Side-chain variants of a minibinder against bacterial AP-4-A phosphorylase

The target, AP-4-A phosphorylase from bacteria, is represented by this sequence: MSSHPHQDGKGQKVMKSIYAPWRMAYIKSGKAAGCVFCRESLRDESYVLLDGKTAFVMMNAYPYTNGHLMIIPFRHLSRLEDLDQEERLEIFSLLDFSVRVLKEALNPDGFNIGINLGRAAGAGIDDHLHIHVVPRWNGDTNFMSVVGDIRVIPDDILKSCEELKGYFSKYRQEE

The starting design is a minibinder of 70 residues: MTKEERKAEQKEHEKELLKLALKIKAAKEAGADPATIEEAASLLYNAQLQSNTNDKRYEENVSELKKLLQ

Computed backbone of the complex, before any changes:
Amino acid sequence: MSSHPHQDGKGQKVMKSIYAPWRMAYIKSGKAAGCVFCRESLRDESYVLLDGKTAFVMMNAYPYTNGHLMIIPFRHLSRLEDLDQEERLEIFSLLDFSVRVLKEALNPDGFNIGINLGRAAGAGIDDHLHIHVVPRWNGDTNFMSVVGDIRVIPDDILKSCEELKGYFSKYRQEE
Amino acid sequence: MTKEERKAEQKEHEKELLKLALKIKAAKEAGADPATIEEAASLLYNAQLQSNTNDKRYEENVSELKKLLQ
């Protein structure tokens, strides 16, 4: 197996940087009743970085890179066309602000920003829309594909969440 | 740290992490204890995250991973 799986995004070659089998095992365990992205049913609010008016920002519990976060509308909806205008405006405001925070806090070389629509695109949860913001560094190769489908235990990322919360608390002050 | 120094350090981390990933794969294929393999994979995963942010825990995780695979 090559050390860098294909980036073509077709068939069995889903970009491995987006596909995280260890997250799928966690999601399938099914301990949470209902949706894992509905704000009122979150299992651990410690990962929430900011609550906006129509959407919130939360740290990904199984990050692809340090600082991997998501912007999530409060409403349980799956399609982009179902977002109303207020939601669209705020989501982009939160996206812009999240990028600025991550630049200041982590000094990445770049970002992958996107939405996995449907399971074929690598979505682990496809019934509640969430926008990924993934900081990137030159040389940040992920070698988990070499090891295979093995469950991992992330280190305590709560210290990183606490630091980022401090930056995000300024959001309303800049309005 | 200069751009050249950071680039060189990132290259060294990349080489180190690849070697460790291949050792985990080899140990798994050789039938090593599944719990040991899960622990090693967790150390690798966390070290990869820490490498990007110059987190001091990188060296600790890599050291523990090397001991585990001895």

The site centres on the target's stretch from Trp137 to Asp156, where loops flank a hydrophobic helical patch formed by Phe143, Met144, Val146 and Val147. The target loop from Pro63 to Asn66 lies alongside. The binder meets this surface mainly with its first two helices and the loop after helix 2. Nothing here is measured in the laboratory: structures and effects on binding are all computed. Each round makes one swap in the parent sequence, meaning the best design up to that point.

1. The first round changes alanine 41 to phenylalanine in binder helix 2, where the alanine rests against target Ile150. The swap is predicted to be very harmful and is dropped. The variant cannot be placed on the target with confidence, so its contacts are unknown. A space that suits a methyl group probably cannot hold an aromatic ring.

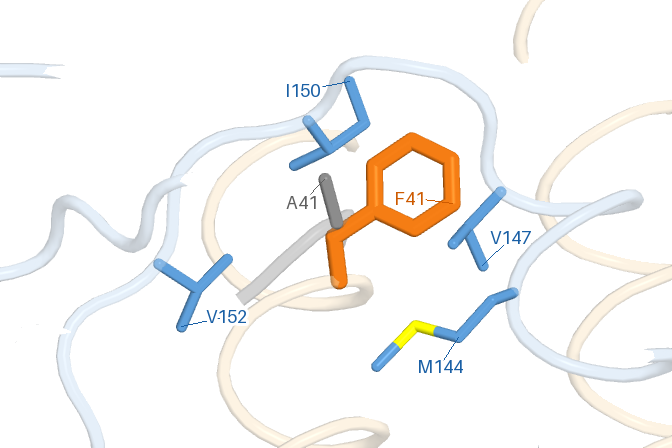
Alanine 41 to phenylalanine, with the old side chain in gray, the new one in orange, and target Met144, Val147, Ile150 and Val152 in blue. Each close-up shows one of several predicted models, with close polar atoms joined by dashes; the text counts only contacts that most of the models share.

2. In helix 1, the swap is glutamate 14 to arginine. The glutamate hydrogen-bonds to target Thr141 and lies against Phe143. This change is predicted to be helpful, and the variant becomes the parent sequence. Arginine keeps the Phe143 contact and hydrogen-bonds to the target backbone at Asn138 and Gly139, while binder Lys7 gains a salt bridge to target Asp109. A hydrogen-bond donor plausibly suits this loop's carbonyls better than an acid does, particularly with target Asp140 nearby.

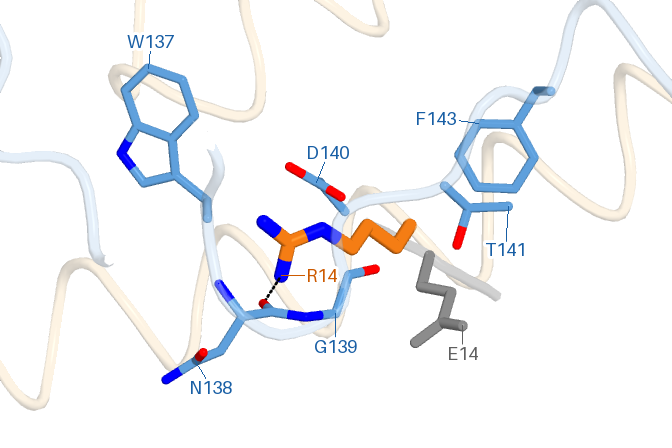
Glutamate 14 to arginine, beside target Trp137 to Thr141 and Phe143.

3. The same position next goes from arginine 14 to asparagine, shortening the side chain that reaches target Asn138, Gly139 and Phe143. The prediction is that this is harmless but no improvement, so arginine stays. Asparagine still bonds to the Gly139 backbone and touches Phe143, suggesting that a donor without negative charge is enough here.

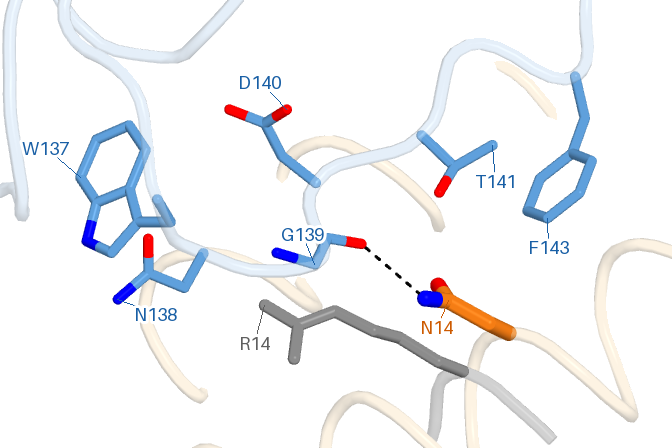
Arginine 14 to asparagine, with target Asn138, Gly139 and Phe143.

4. Serine 42 to leucine replaces a helix 2 residue that touches target Val152 and Ile153 and hydrogen-bonds to the Ile153 backbone. The swap is predicted to be harmless, and the parent sequence is kept. Leucine loses that bond but lies against target Val152 and Asp155, so added packing may offset the loss.

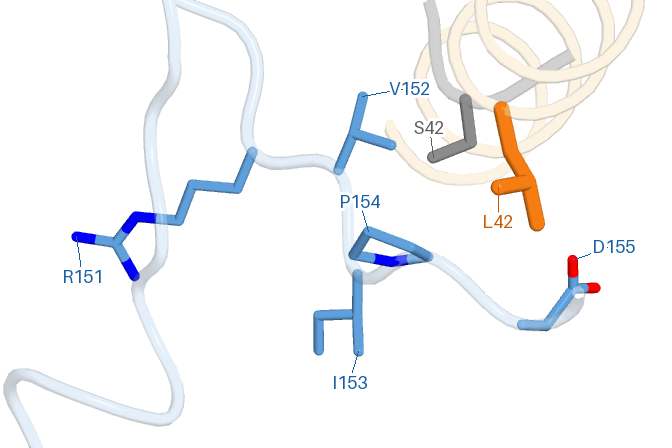
Serine 42 to leucine, along target Arg151 to Asp155.

5. Further along helix 2, leucine 49 to lysine alters a residue that sits against target Thr65 and bonds through its own backbone to Asn66. A strongly harmful effect is predicted, and leucine is retained. Lysine touches target Asn66, forms a salt bridge with Asp156 and hydrogen-bonds to Ser160. These polar contacts apparently fail to repay the lost packing on Thr65 and the cost of drawing a charge out of water.

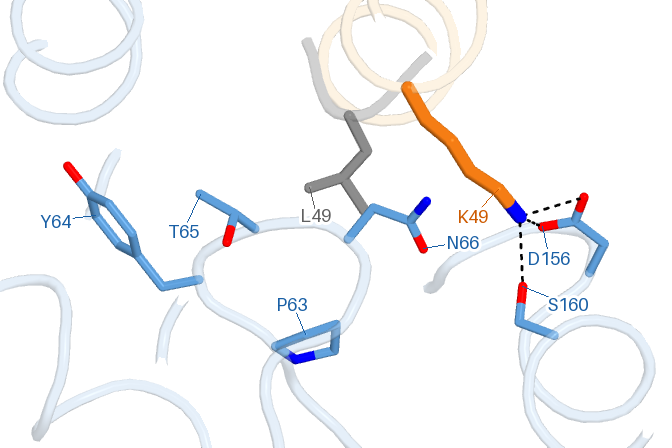
Leucine 49 to lysine, with target Thr65, Asn66, Asp156 and Ser160.

6. Leucine 44 to aspartate changes a helix 2 side chain in contact with target Phe143 and Met144. It is predicted to be very harmful and is not kept. No reliable bound arrangement emerges. The likely cause is that a carboxylate is poorly solvated against this hydrophobic patch and offers little surface to pack with.

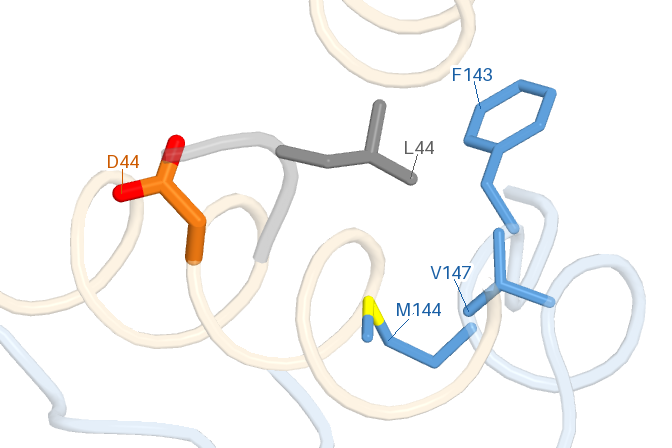
Leucine 44 to aspartate, overlaid on the parent sequence's pose, with target Phe143, Met144 and Val147.

7. Back in helix 1, alanine 21 to tryptophan enlarges a residue that touches target Val146. This round is predicted to be severely harmful, so alanine remains. The indole reaches target Phe143 as well as Val146, but binder Ile24 loses target Val147 and binder Gln48 loses its bond to the Phe143 backbone. The bulk seems to push neighbouring contacts apart.

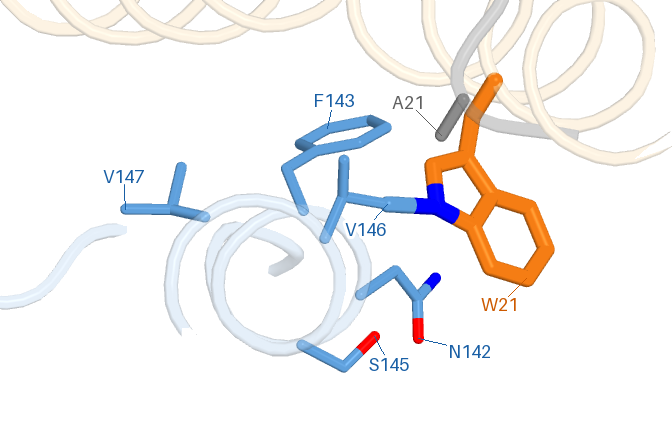
Alanine 21 to tryptophan, near target Phe143, Val146 and Val147.

8. Lysine 7 to asparagine replaces the helix 1 partner in the salt bridge to target Asp109. The change is predicted to be harmless, without a gain, and is not adopted. Asparagine makes no lasting target contact, but binder Arg6 now pairs with Asp109 and bonds to the target backbone at Asn107, which may compensate.

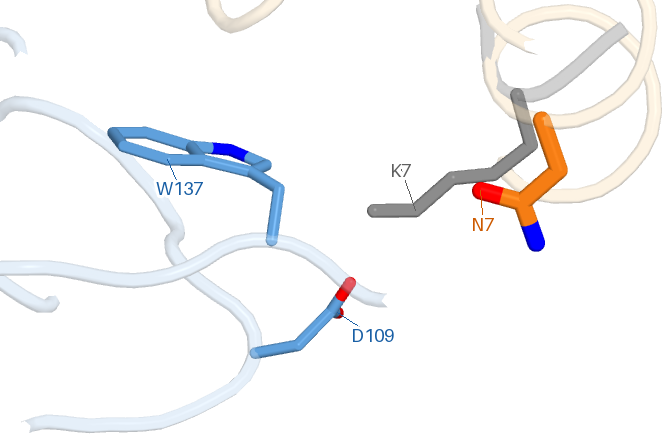
Lysine 7 to asparagine, with target Asp109 and Trp137.

9. In helix 3, the swap is asparagine 61 to tyrosine, at a position that only grazes target Asp155. It is predicted to be very helpful and enters the parent sequence. Tyrosine both lies against Asp155 and hydrogen-bonds to it, probably because the longer side chain spans a gap that asparagine cannot. Binder Gln48, Leu49 and Thr53 also gain packing against target Asn142, Pro63 and Leu106, respectively.

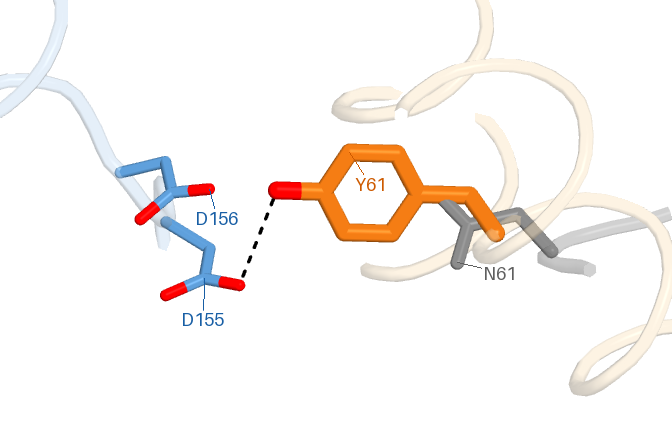
Asparagine 61 to tyrosine, beside target Asp155 and Asp156.

10. Leucine 44 to alanine trims the helix 2 residue that meets target Phe143 and Met144. The predicted effect is harmful, and leucine stays. Alanine still touches Phe143 but no longer reaches Met144, and binder Arg14 and Leu18 lose their own Phe143 contacts. Taken with the aspartate variant, this suggests that the position needs both hydrophobicity and sufficient size.

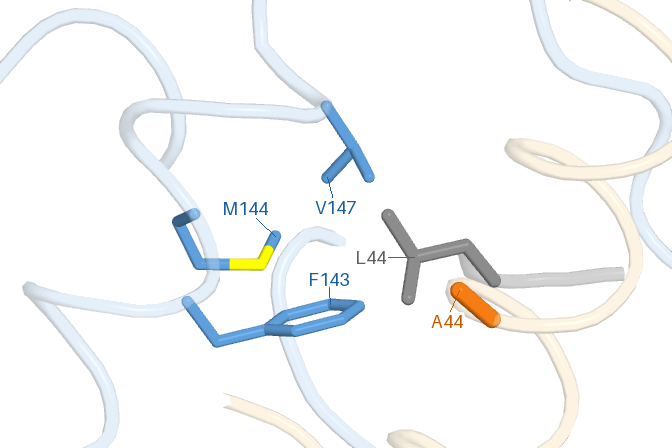
Leucine 44 to alanine, facing target Phe143, Met144 and Val147.

11. Alanine 21 to tyrosine revisits the helix 1 contact with target Val146. The swap is predicted to be very harmful and is set aside. Tyrosine touches target Phe143 and Val146, while binder Arg14 and Leu17 lose Phe143 and binder Leu22 loses Val146. As with tryptophan, a large ring appears to gain contact at its neighbours' expense.

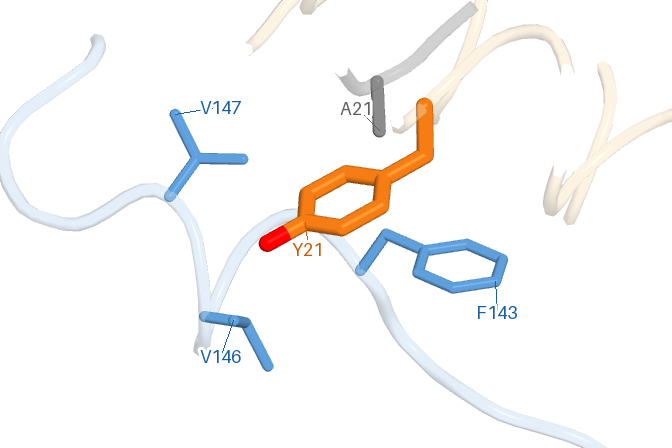
Alanine 21 to tyrosine, with target Phe143, Val146 and Val147.

12. Glutamine 48 to phenylalanine changes a helix 2 residue that nestles against target Asn142 and Phe143, hydrogen-bonding to the former and to the backbone of the latter. The prediction is strongly harmful, leaving the parent sequence as it is. The ring touches target Thr65, Asp140 and Phe143 but makes neither bond, and may leave polar target groups covered without partners.

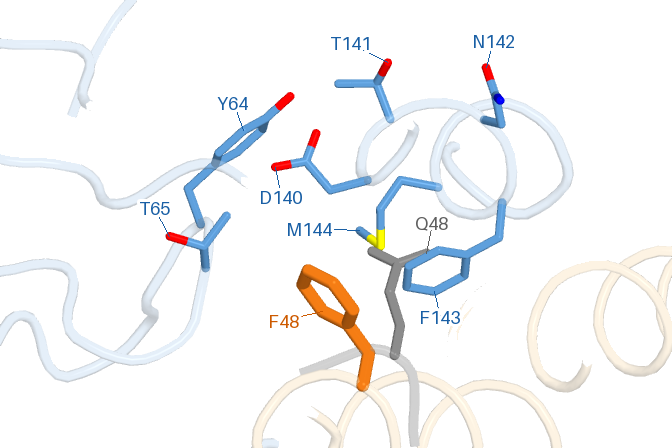
Glutamine 48 to phenylalanine, among target Thr65, Asp140, Asn142 and Phe143.

13. Lysine 7 to aspartate reverses the charge of the helix 1 residue paired with target Asp109. This swap is predicted to be helpful and is carried forward. The aspartate sits close to Asp109, a pairing of like charges that cannot itself explain the gain. However, binder Lys3 and Arg6 both form salt bridges to Asp109, and Arg6 bonds to the target's Asn107 backbone. Since the Arg6 contacts also arise with asparagine at position 7 without benefit, the Lys3 bridge may be the difference, although the two swaps are made in different parent sequences.

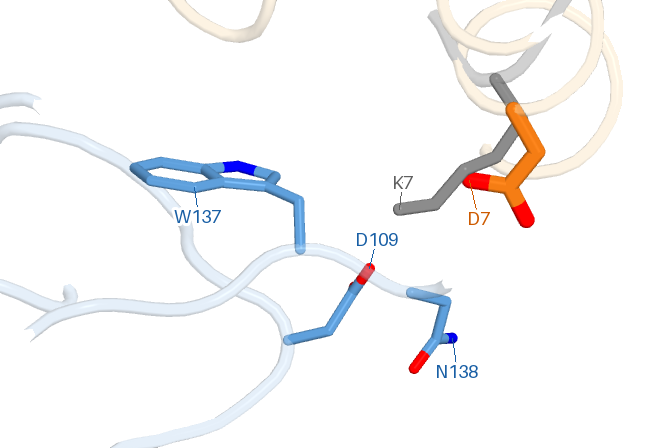
Lysine 7 to aspartate, with target Asp109, Trp137 and Asn138.

14. Serine 42 to isoleucine puts a branched side chain on helix 2, where serine touches target Val152 and bonds to the Ile153 backbone. It is predicted to be harmless, with no advantage, so serine is kept. Isoleucine holds the Val152 contact and gives up the bond. As the leucine variant also suggests, this hydrogen bond seems replaceable.

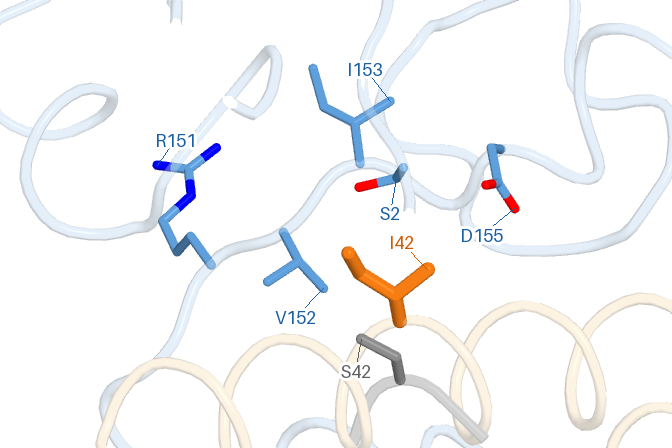
Serine 42 to isoleucine, near target Arg151, Val152, Ile153 and Asp155.

15. Asparagine 46 to arginine alters a helix 2 residue that bonds to the target backbone at Ile153 and Asp155 and lies against Pro154 and Asp155. A very harmful result is predicted, and the swap is discarded. Arginine keeps only the Ile153 bond and forms no salt bridge with Asp155. The short amide probably matches the backbone geometry in a way the long side chain cannot.

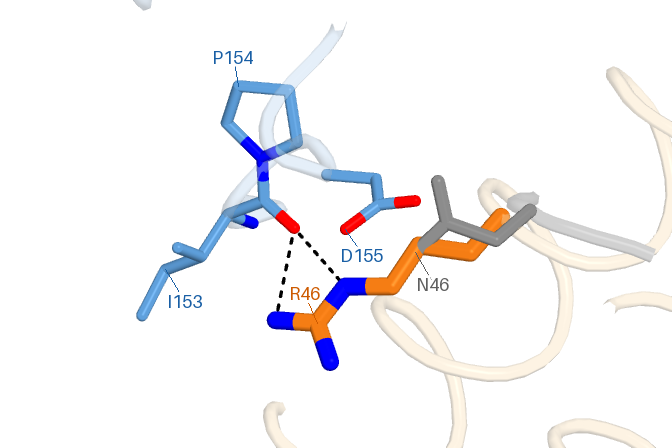
Asparagine 46 to arginine, beside target Ile153, Pro154 and Asp155.

16. Glutamine 10 to valine changes a helix 1 residue that, in the current parent sequence, only brushes target Trp137. The swap is predicted to be harmful, and glutamine remains. Valine has no persistent target contact, and binder Arg14 loses its bond to the target's Asn138 backbone. The direct contacts explain little, though valine's low helix propensity may contribute.

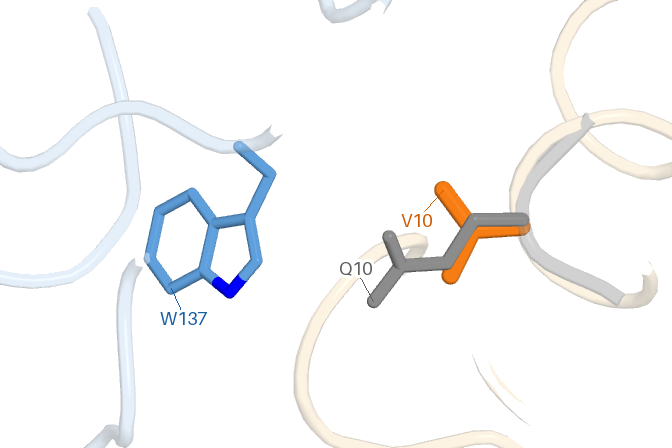
Glutamine 10 to valine, with target Trp137.

The best design overall combines glutamate 14 to arginine, asparagine 61 to tyrosine and lysine 7 to aspartate. Its interface is modelled with confidence, and it is predicted to be a far better binder than the starting design.

Its sequence is: MTKEERDAEQKEHRKELLKLALKIKAAKEAGADPATIEEAASLLYNAQLQSNTNDKRYEEYVSELKKLLQ

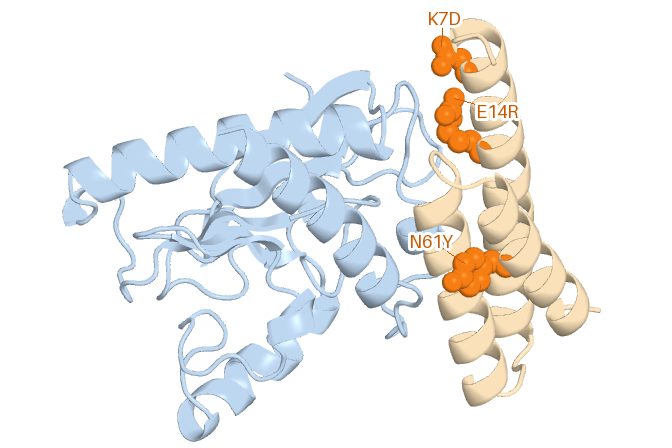
The whole final complex, with the target in pale blue, the binder in pale orange and the side chains that differ from the start as orange spheres.

The predictions favor a binder that covers the target's hydrophobic patch with closely fitted side chains. On the binder, this means leucine at position 44 against target Met144, leucine at 49 against target Pro63 and Thr65, and small residues at 21 and 41, facing target Val146 and Ile150. Aromatic rings at 21 or 41, alanine or aspartate at 44, and lysine at 49 are all disfavored.

Around this core, the predictions favor hydrogen bonds to the target, many of them to its backbone. Binder Asn46 and Gln48 are best kept as amides, position 14 prefers a donor such as arginine or asparagine to glutamate, and tyrosine at 61 reaches target Asp155 and Asp156. Near target Asp109, the preferred arrangement has binder Lys3 and Arg6 making the salt bridges, with aspartate at 7. Binder position 10 is better as glutamine than valine, whereas position 42 accepts serine, leucine or isoleucine about equally. Throughout, the predictions argue against adding a contact at the cost of the close fit around target Phe143.